Designing a minibinder for Naegleria actin-related protein 2/3 complex subunit 5

The target is Naegleria actin-related protein 2/3 complex subunit 5, or possibly one domain of it: MSDDSEFLKQIQERDSAVKSLVSSQKYTDALKKALENPPLAAKNKETKKKSADVVATVLLNTKESDIQKSVDALDIEELDILMKYIYRCLESGELDSKPLFKWHEKVLEKSGMGSIVRVLTERRNL

The starting binder has 66 residues: MSDEELEEMIELTEKMLRIFEKELSSLKIDDPELEKYIKKIIKFLKKLLKELKEIRREMEREEEGN

Predicted complex (target, then binder):
Amino acid sequence: MSDDSEFLKQIQERDSAVKSLVSSQKYTDALKKALENPPLAAKNKETKKKSADVVATVLLNTKESDIQKSVDALDIEELDILMKYIYRCLESGELDSKPLFKWHEKVLEKSGMGSIVRVLTERRNL
Amino acid sequence: MSDEELEEMIELTEKMLRIFEKELSSLKIDDPELEKYIKKIIKFLKKLLKELKEIRREMEREEEGN
Repeated sequence: MSDDSEFLKQIQERDSAVKSLVSSQKYTDALKKALENPPLAAKNKETKKKSADVVATVLLNTKESDIQKSVDALDIEELDILMKYIYRCLESGELDSKPLFKWHEKVLEKSGMGSIVRVLTERRNL
Repeated sequence: MSDEELEEMIELTEKMLRIFEKELSSLKIDDPELEKYIKKIIKFLKKLLKELKEIRREMEREEEGN
């Protein structure tokens, strides 16, 4: 419980910052912020969902014309984290999938098909 | 790769394949580039799944031959 308490605090801080950045149309900054400190060691499913929801806010509210710019600003570690979240969001079935597939396309163009294999290998850490 | 890790990878690959196939079947013609992309990923996932199942079959044969 205490380990998830620290994760939940960090996630809430990211959520607040991300919402502010999205409202200011600073989508690249919002994305990089959302991808920080992924809760890989969290034990509670709700903790991981809350982190994914912060990322989803960016993905669903980024103007389509700005997706490429945001992806271009990410390094390979950030791209792998983002792809894990994309797969989680697709798996949940709760969100509009069309933007998620467009993000998937842009991430894959930069990271290559190996990204899919890496996500599938590391199935549940996000 | 352990037997458990292989099974999890197969299961997730099957789930993702179903998700991409569902999206493909529900798409309208209004985004043909996305449709083409999804077909490409479906093809890749089918190939990957086939290879994973072959690995599982070979591991099962080796365990029986122990």

The site is a mostly helical surface between target Tyr87 and Arg124, so residues numbered 87 or higher always belong to the target. It mixes nonpolar side chains, such as Leu90, Phe101, Met113, Ile116 and Leu120, with polar ones, such as Glu91, Ser97, Lys102 and His104. The binder lays two helices across it.

All structures and binding outcomes here are computed, and none is measured by experiment. Each candidate is made from the baseline, the best design so far, and its changes are kept only if it ranks better.

Q: Binder Ser26, on the first helix, has no lasting contact with the target. What does Ser26→Lys do?

A: Predicted binding is about the same. The lysine also finds no steady partner, which probably explains why the added charge matters little.

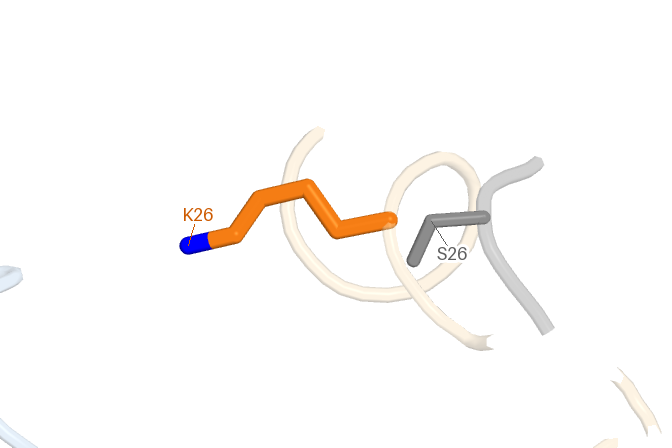
Ser26→Lys, with the old side chain gray and the new one orange; target residues, blue in close-ups, are too distant to appear here. Only one of the repeated predictions is pictured each time, with dashes for its possible hydrogen bonds; the text follows the consensus of the predictions, so the two can differ.

Q: Binder Ile19 rests on target Leu90, and Phe20 on Leu90, Phe101 and His104. How does Ile19→Met/Phe20→Met fare?

A: Predicted binding is far weaker. Met19 adds target Tyr87 and Glu91, while Met20 keeps Phe101 but trades Leu90 and His104 for Tyr87. A flexible chain may replace a broad ring poorly, though either change could be responsible.

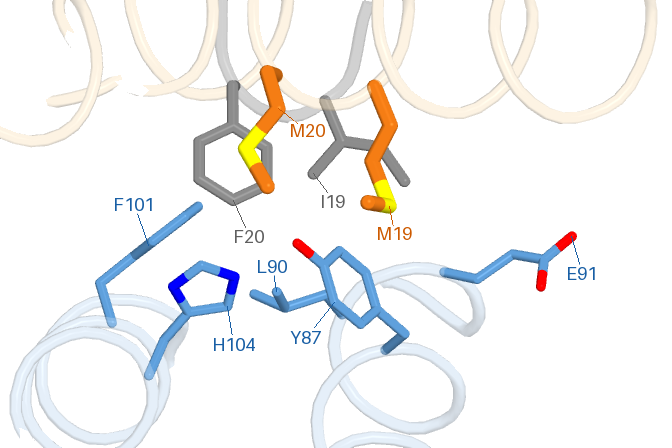
Ile19→Met/Phe20→Met beside target Tyr87, Leu90, Glu91, Phe101 and His104.

Q: Binder Met9 lies against target Leu120, while Glu21 has no regular partner on the target. What follows from Met9→Arg/Glu21→Gln?

A: Computed binding goes down. Arg9 meets target Thr121 instead of Leu120. Placing a charge by a nonpolar patch is a plausible cause, but Gln21 cannot be ruled out.

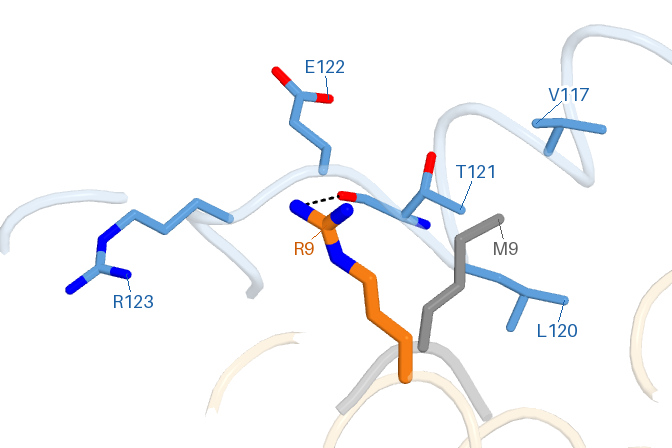
Met9→Arg near target Leu120, Thr121 and Arg123.

Q: Binder Leu12 touches target Leu120 and Arg123, and Met16 touches Tyr87 and Glu91. What happens with Leu12→Ile/Met16→Ala?

A: The candidate ranks far worse. Ile12 retains only Leu120, and Ala16 only Tyr87. Together, the changes probably leave this part of the interface underfilled.

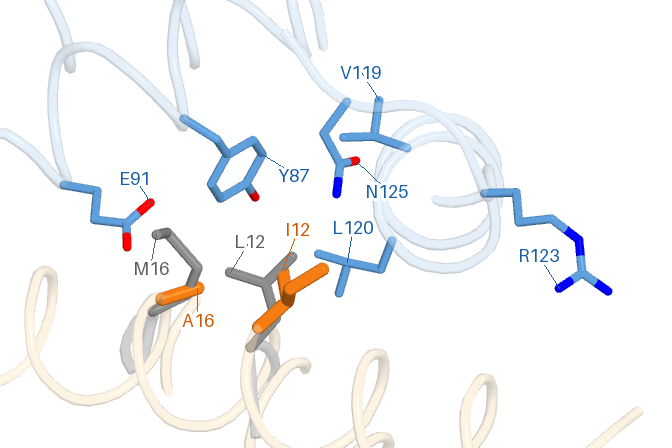
Leu12→Ile/Met16→Ala with target Tyr87, Glu91, Leu120 and Arg123.

Q: Binder Leu48, on the second helix, just grazes target Leu120, while Leu12 sits against Leu120 and Arg123. How does Leu12→Met/Leu48→Val compare?

A: It is predicted to bind more weakly. Met12 keeps Leu120 but loses Arg123, and Val48 still only skims Leu120. A salt bridge appears between binder Glu8 and target Arg123, but apparently cannot offset the altered packing.

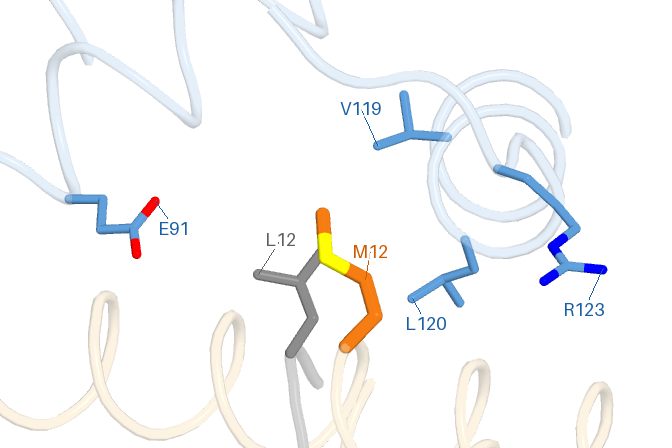
Leu12→Met among target Glu91, Val119, Leu120 and Arg123.

Q: Binder Lys15 lies along target Glu91 and forms a salt bridge with it. What is the effect of Lys15→Asn?

A: Predicted binding is weaker. Asn15 makes a hydrogen bond to Glu91, but the charge pairing is gone. A long, positive side chain seems to suit this glutamate better than a short, neutral one.

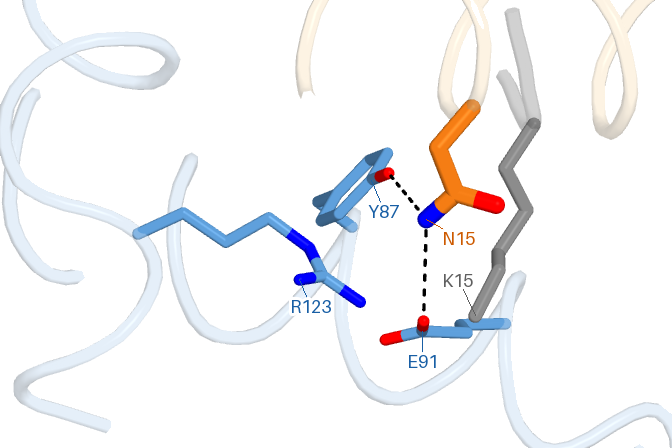
Lys15→Asn near target Tyr87, Glu91 and Arg123.

Q: Binder Thr13 contacts target Leu120, while Glu23 hydrogen-bonds to Ser97 and leans on Phe101. Where does Thr13→Arg/Glu23→Asp rank?

A: It ranks far worse. The binder cannot be placed reliably, so its new contacts are unknown. Aspartate might be too short to reach Ser97, or arginine might crowd Leu120, but both ideas are guesses.

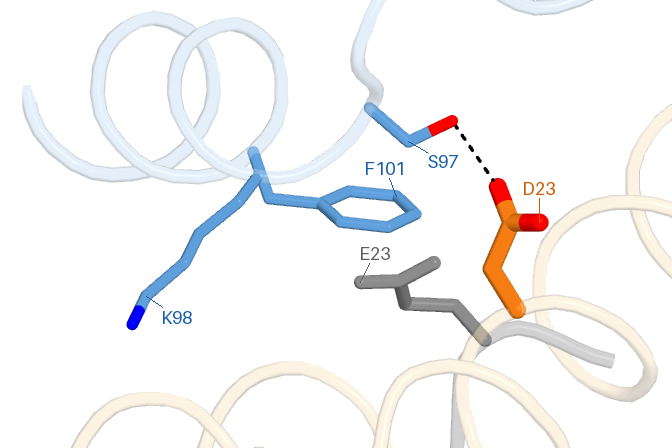
Glu23→Asp with target Ser97, Lys98 and Phe101.

Q: Binder Phe44 covers target Met113 and Ile116. What comes of Phe44→His?

A: Computed binding goes down sharply. His44 touches the same residues, although binder Met9 and Leu12 lose contacts elsewhere. The likely problem is that a smaller, polar ring matches this greasy patch poorly.

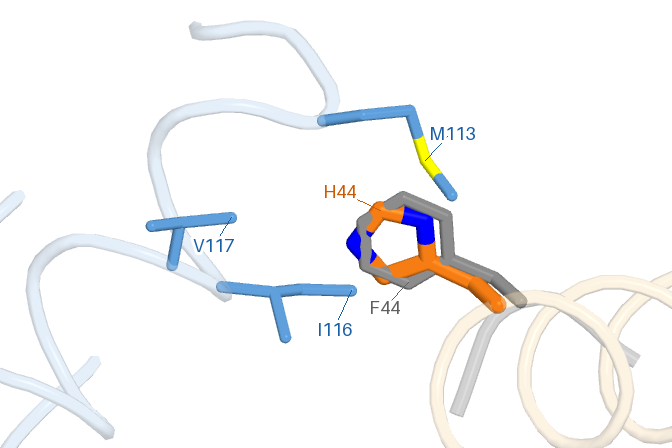
Phe44→His beside target Met113, Ile116 and Val117.

Q: Binder Ile19 meets target Leu90, and Ile38 meets Phe101. What does Ile19→Lys/Ile38→Leu do?

A: The candidate is predicted to bind more weakly. Lys19 hydrogen-bonds to the Leu90 backbone and shifts its packing to Glu91. Leu38 stays on Phe101, but binder Leu34 loses Lys98 and Phe101. The new polar contact may not repay the lost nonpolar packing.

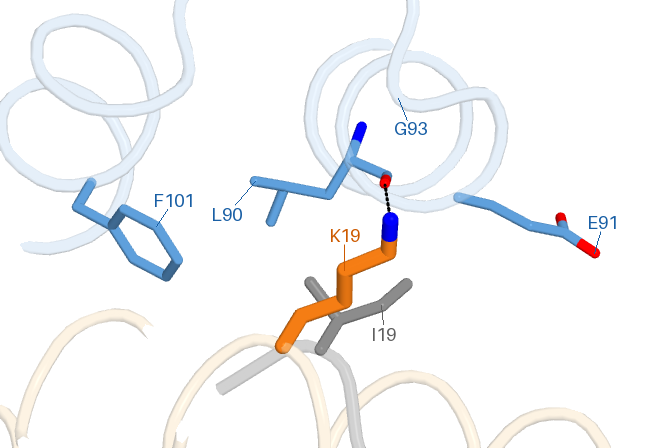
Ile19→Lys near target Leu90, Glu91 and Phe101.

Q: Binder Met16 spans target Tyr87 and Glu91. How does Met16→Val fare?

A: It ranks worse. Val16 keeps Tyr87 and picks up Leu120 but loses Glu91, and binder Phe20 comes off Leu90. Alanine also lost Glu91 here, suggesting that methionine's reach is useful.

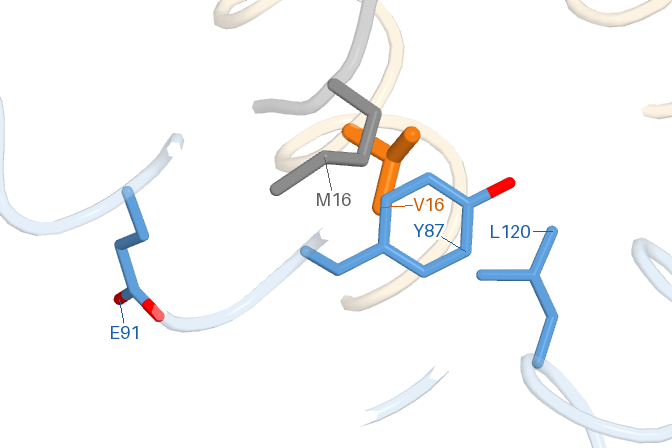
Met16→Val with target Tyr87, Glu91 and Leu120.

Q: With binder Ile19 resting on target Leu90, what happens with Ile19→Tyr?

A: Predicted binding is much weaker. Tyr19 still touches Leu90 and adds a hydrogen bond to its backbone, so the local contacts do not explain the drop. The large ring may simply fit awkwardly.

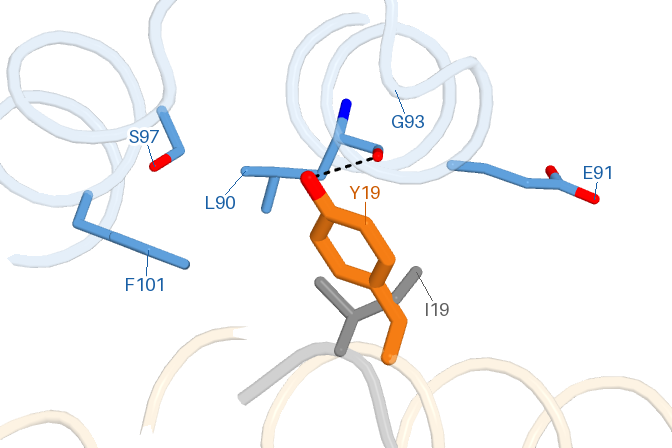
Ile19→Tyr among target Leu90, Glu91, Ser97 and Phe101.

Q: Binder Leu34 nestles against target Lys98, Phe101 and Lys102. What follows from Leu34→Val?

A: Computed binding goes down steeply. Val34 has no persistent target contact, and the salt bridge from binder Asp31 to target Lys102 disappears too. Valine, just one carbon smaller, appears too short to reach this surface.

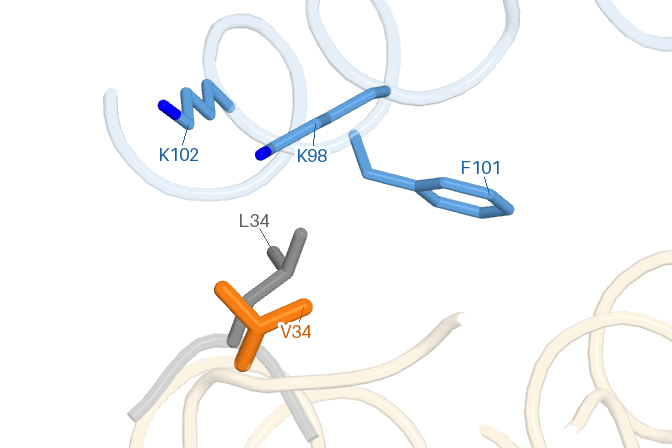
Leu34→Val with target Lys98, Phe101 and Lys102.

Q: Binder Tyr37 hydrogen-bonds to the side chain and backbone of target His104, and presses against His104, Glu105 and Leu108. What is the effect of Tyr37→His?

A: Predicted binding is stronger, and this candidate becomes the baseline. His37 gives up the backbone hydrogen bond but keeps the other contacts. Elsewhere, binder Ile41 reaches target Leu108, and binder Glu8 forms a salt bridge with Arg123. The smaller ring may let the helix settle more comfortably while still offering His104 a polar partner.

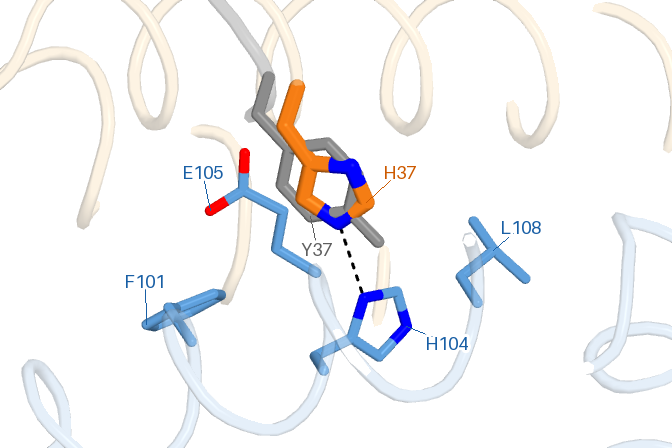
Tyr37→His beside target Phe101, His104, Glu105 and Leu108.

Q: Binder Ile38 sits against target Phe101. How does Ile38→Arg compare with the new baseline?

A: It ranks far worse. Arg38 hardly engages Phe101, and binder Ile41 loses target Ile116. A long, charged side chain probably cannot supply the compact nonpolar surface that isoleucine offers the ring.

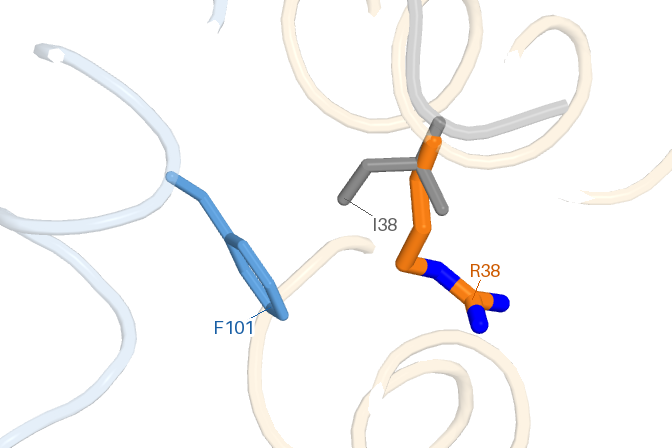
Ile38→Arg next to target Phe101.

Q: Binder Phe20 contacts target Leu90, Phe101 and His104, and Leu34 now contacts Phe101 and Lys102. What comes of Phe20→Leu/Leu34→Arg?

A: Predicted binding is far weaker, with no trustworthy bound arrangement to inspect. Both changes affect partners of Phe101, and arginine would bring positive charge near target Lys98 and Lys102. Either change could account for the loss.

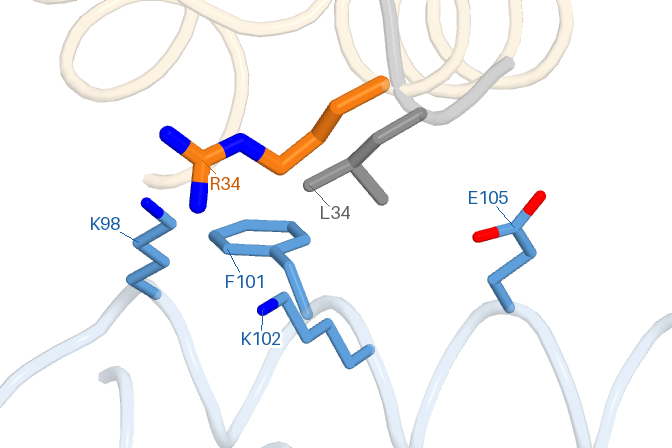
Leu34→Arg with target Lys98, Phe101, Lys102 and Glu105.

Q: In the baseline, binder Leu12 rests on target Leu120, which Leu48 only brushes. What does Leu12→Phe/Leu48→Phe do?

A: The candidate is predicted to bind more tightly, so both changes join His37 in the baseline. Phe12 spreads across target Tyr87, Glu91, Val119, Leu120 and Arg124, while Phe48 settles on Leu120 and Thr121. The rings probably fill space that the leucines left open, outweighing the loss of binder Glu8's salt bridge. Their separate contributions are unknown.

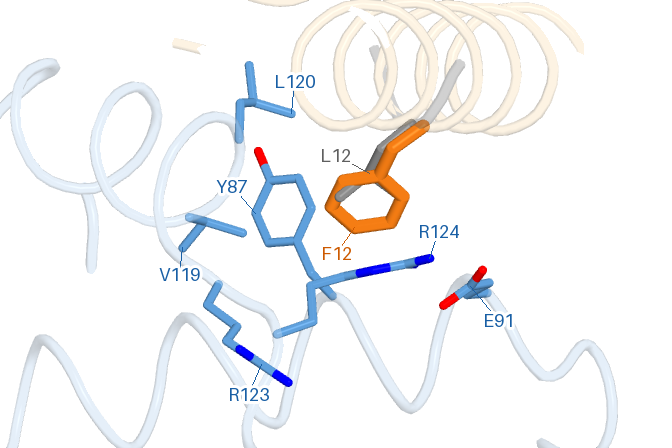
Leu12→Phe among target Tyr87, Glu91, Val119, Leu120 and Arg124.

Q: Binder Met1 makes no stable contact with the target, and Ile38 touches Phe101. Where does Met1→Pro/Ile38→Leu rank?

A: It ranks about level, and the baseline stays. Pro1 remains unengaged, and Leu38 preserves the Phe101 contact. This tolerance hints that Lys19 was the costly part of Ile19→Lys/Ile38→Leu, although that candidate had a different baseline.

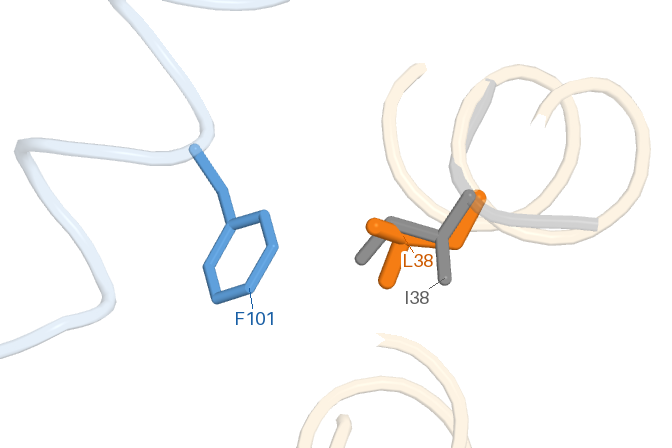
Ile38→Leu beside target Phe101.

Q: Binder Phe12 touches target Tyr87, Glu91, Val119, Leu120 and Arg124, and Phe48 touches Leu120 and Thr121. What happens with Phe12→Gln/Phe48→Tyr?

A: Computed binding goes down a long way. Gln12 has only a glancing contact with Leu120, while Tyr48 keeps Leu120 and trades Thr121 for Val117. Losing Phe12's broad packing is the likeliest cause, though the added hydroxyl at position 48 may contribute.

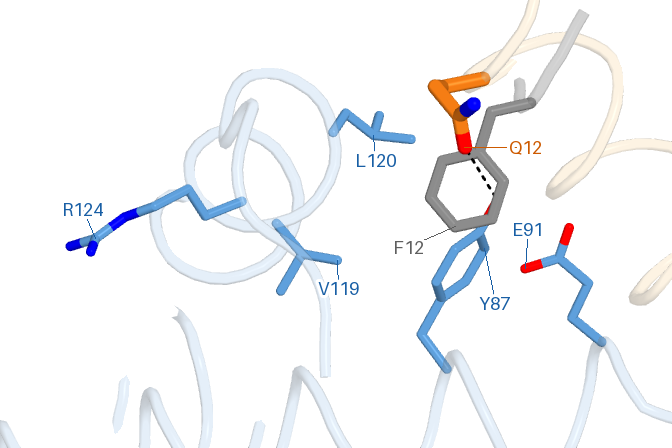
Phe12→Gln with target Tyr87, Glu91, Val119, Leu120 and Arg124.

Q: Binder Ser2 has no consistent target partner, while Ile41 lies against His104, Met113 and Ile116. How does Ser2→Thr/Ile41→Val fare?

A: Predicted binding is essentially unchanged, so neither change is kept. Thr2 finds no partner either, and Val41 holds His104 and Ile116 but loses Met113. That contact may be dispensable because binder Phe44 also covers Met113.

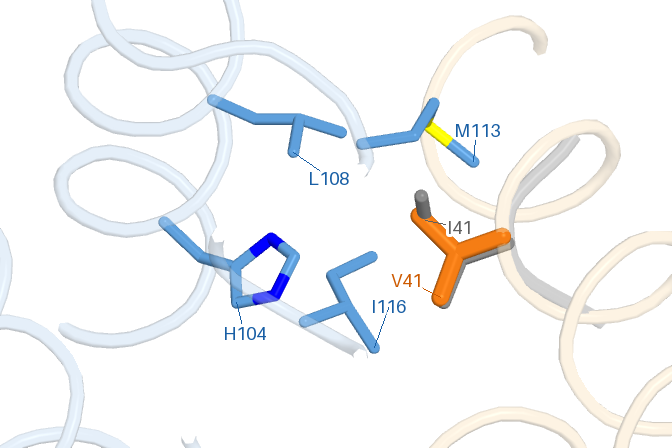
Ile41→Val near target His104, Leu108, Met113 and Ile116.

The best design overall carries Leu12→Phe/Tyr37→His/Leu48→Phe. It ranks better than the start, and its interface is predicted with confidence.

Its sequence is: MSDEELEEMIEFTEKMLRIFEKELSSLKIDDPELEKHIKKIIKFLKKFLKELKEIRREMEREEEGN

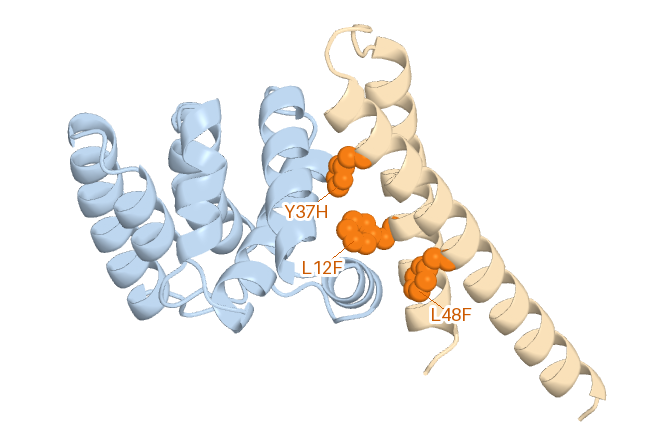
The final complex, with the target pale blue, the binder pale orange and the side chains from Leu12→Phe/Tyr37→His/Leu48→Phe as orange spheres.

Against this target, the predictions favor well-fitted nonpolar packing from both binder helices. Phenylalanines at binder positions 12 and 48, favored as a pair, flank target Leu120. Binder Phe44 covers target Met113, Ile116 and Val117, while Phe20, Leu34 and Ile38 gather around target Phe101. Positions 16 and 34 seem to need the reach of methionine and leucine, respectively, and isoleucine fares best of the residues tried at 19. Leucine appears acceptable at 38, as does valine at 41.

The favored polar contacts are a salt bridge from binder Lys15 to target Glu91 and a hydrogen bond from the compact His37 ring to target His104. The best design also keeps binder Glu23 bonded to target Ser97, though that position is never changed alone.

The predictions argue against shortening positions 16 and 34, putting tyrosine at 19, or placing charged or polar groups at nonpolar contacts such as 38 and 44, and probably 12. An added hydrogen bond is no guarantee of stronger predicted binding, so the first thing to seek is a side chain whose size and polarity match the surface it covers.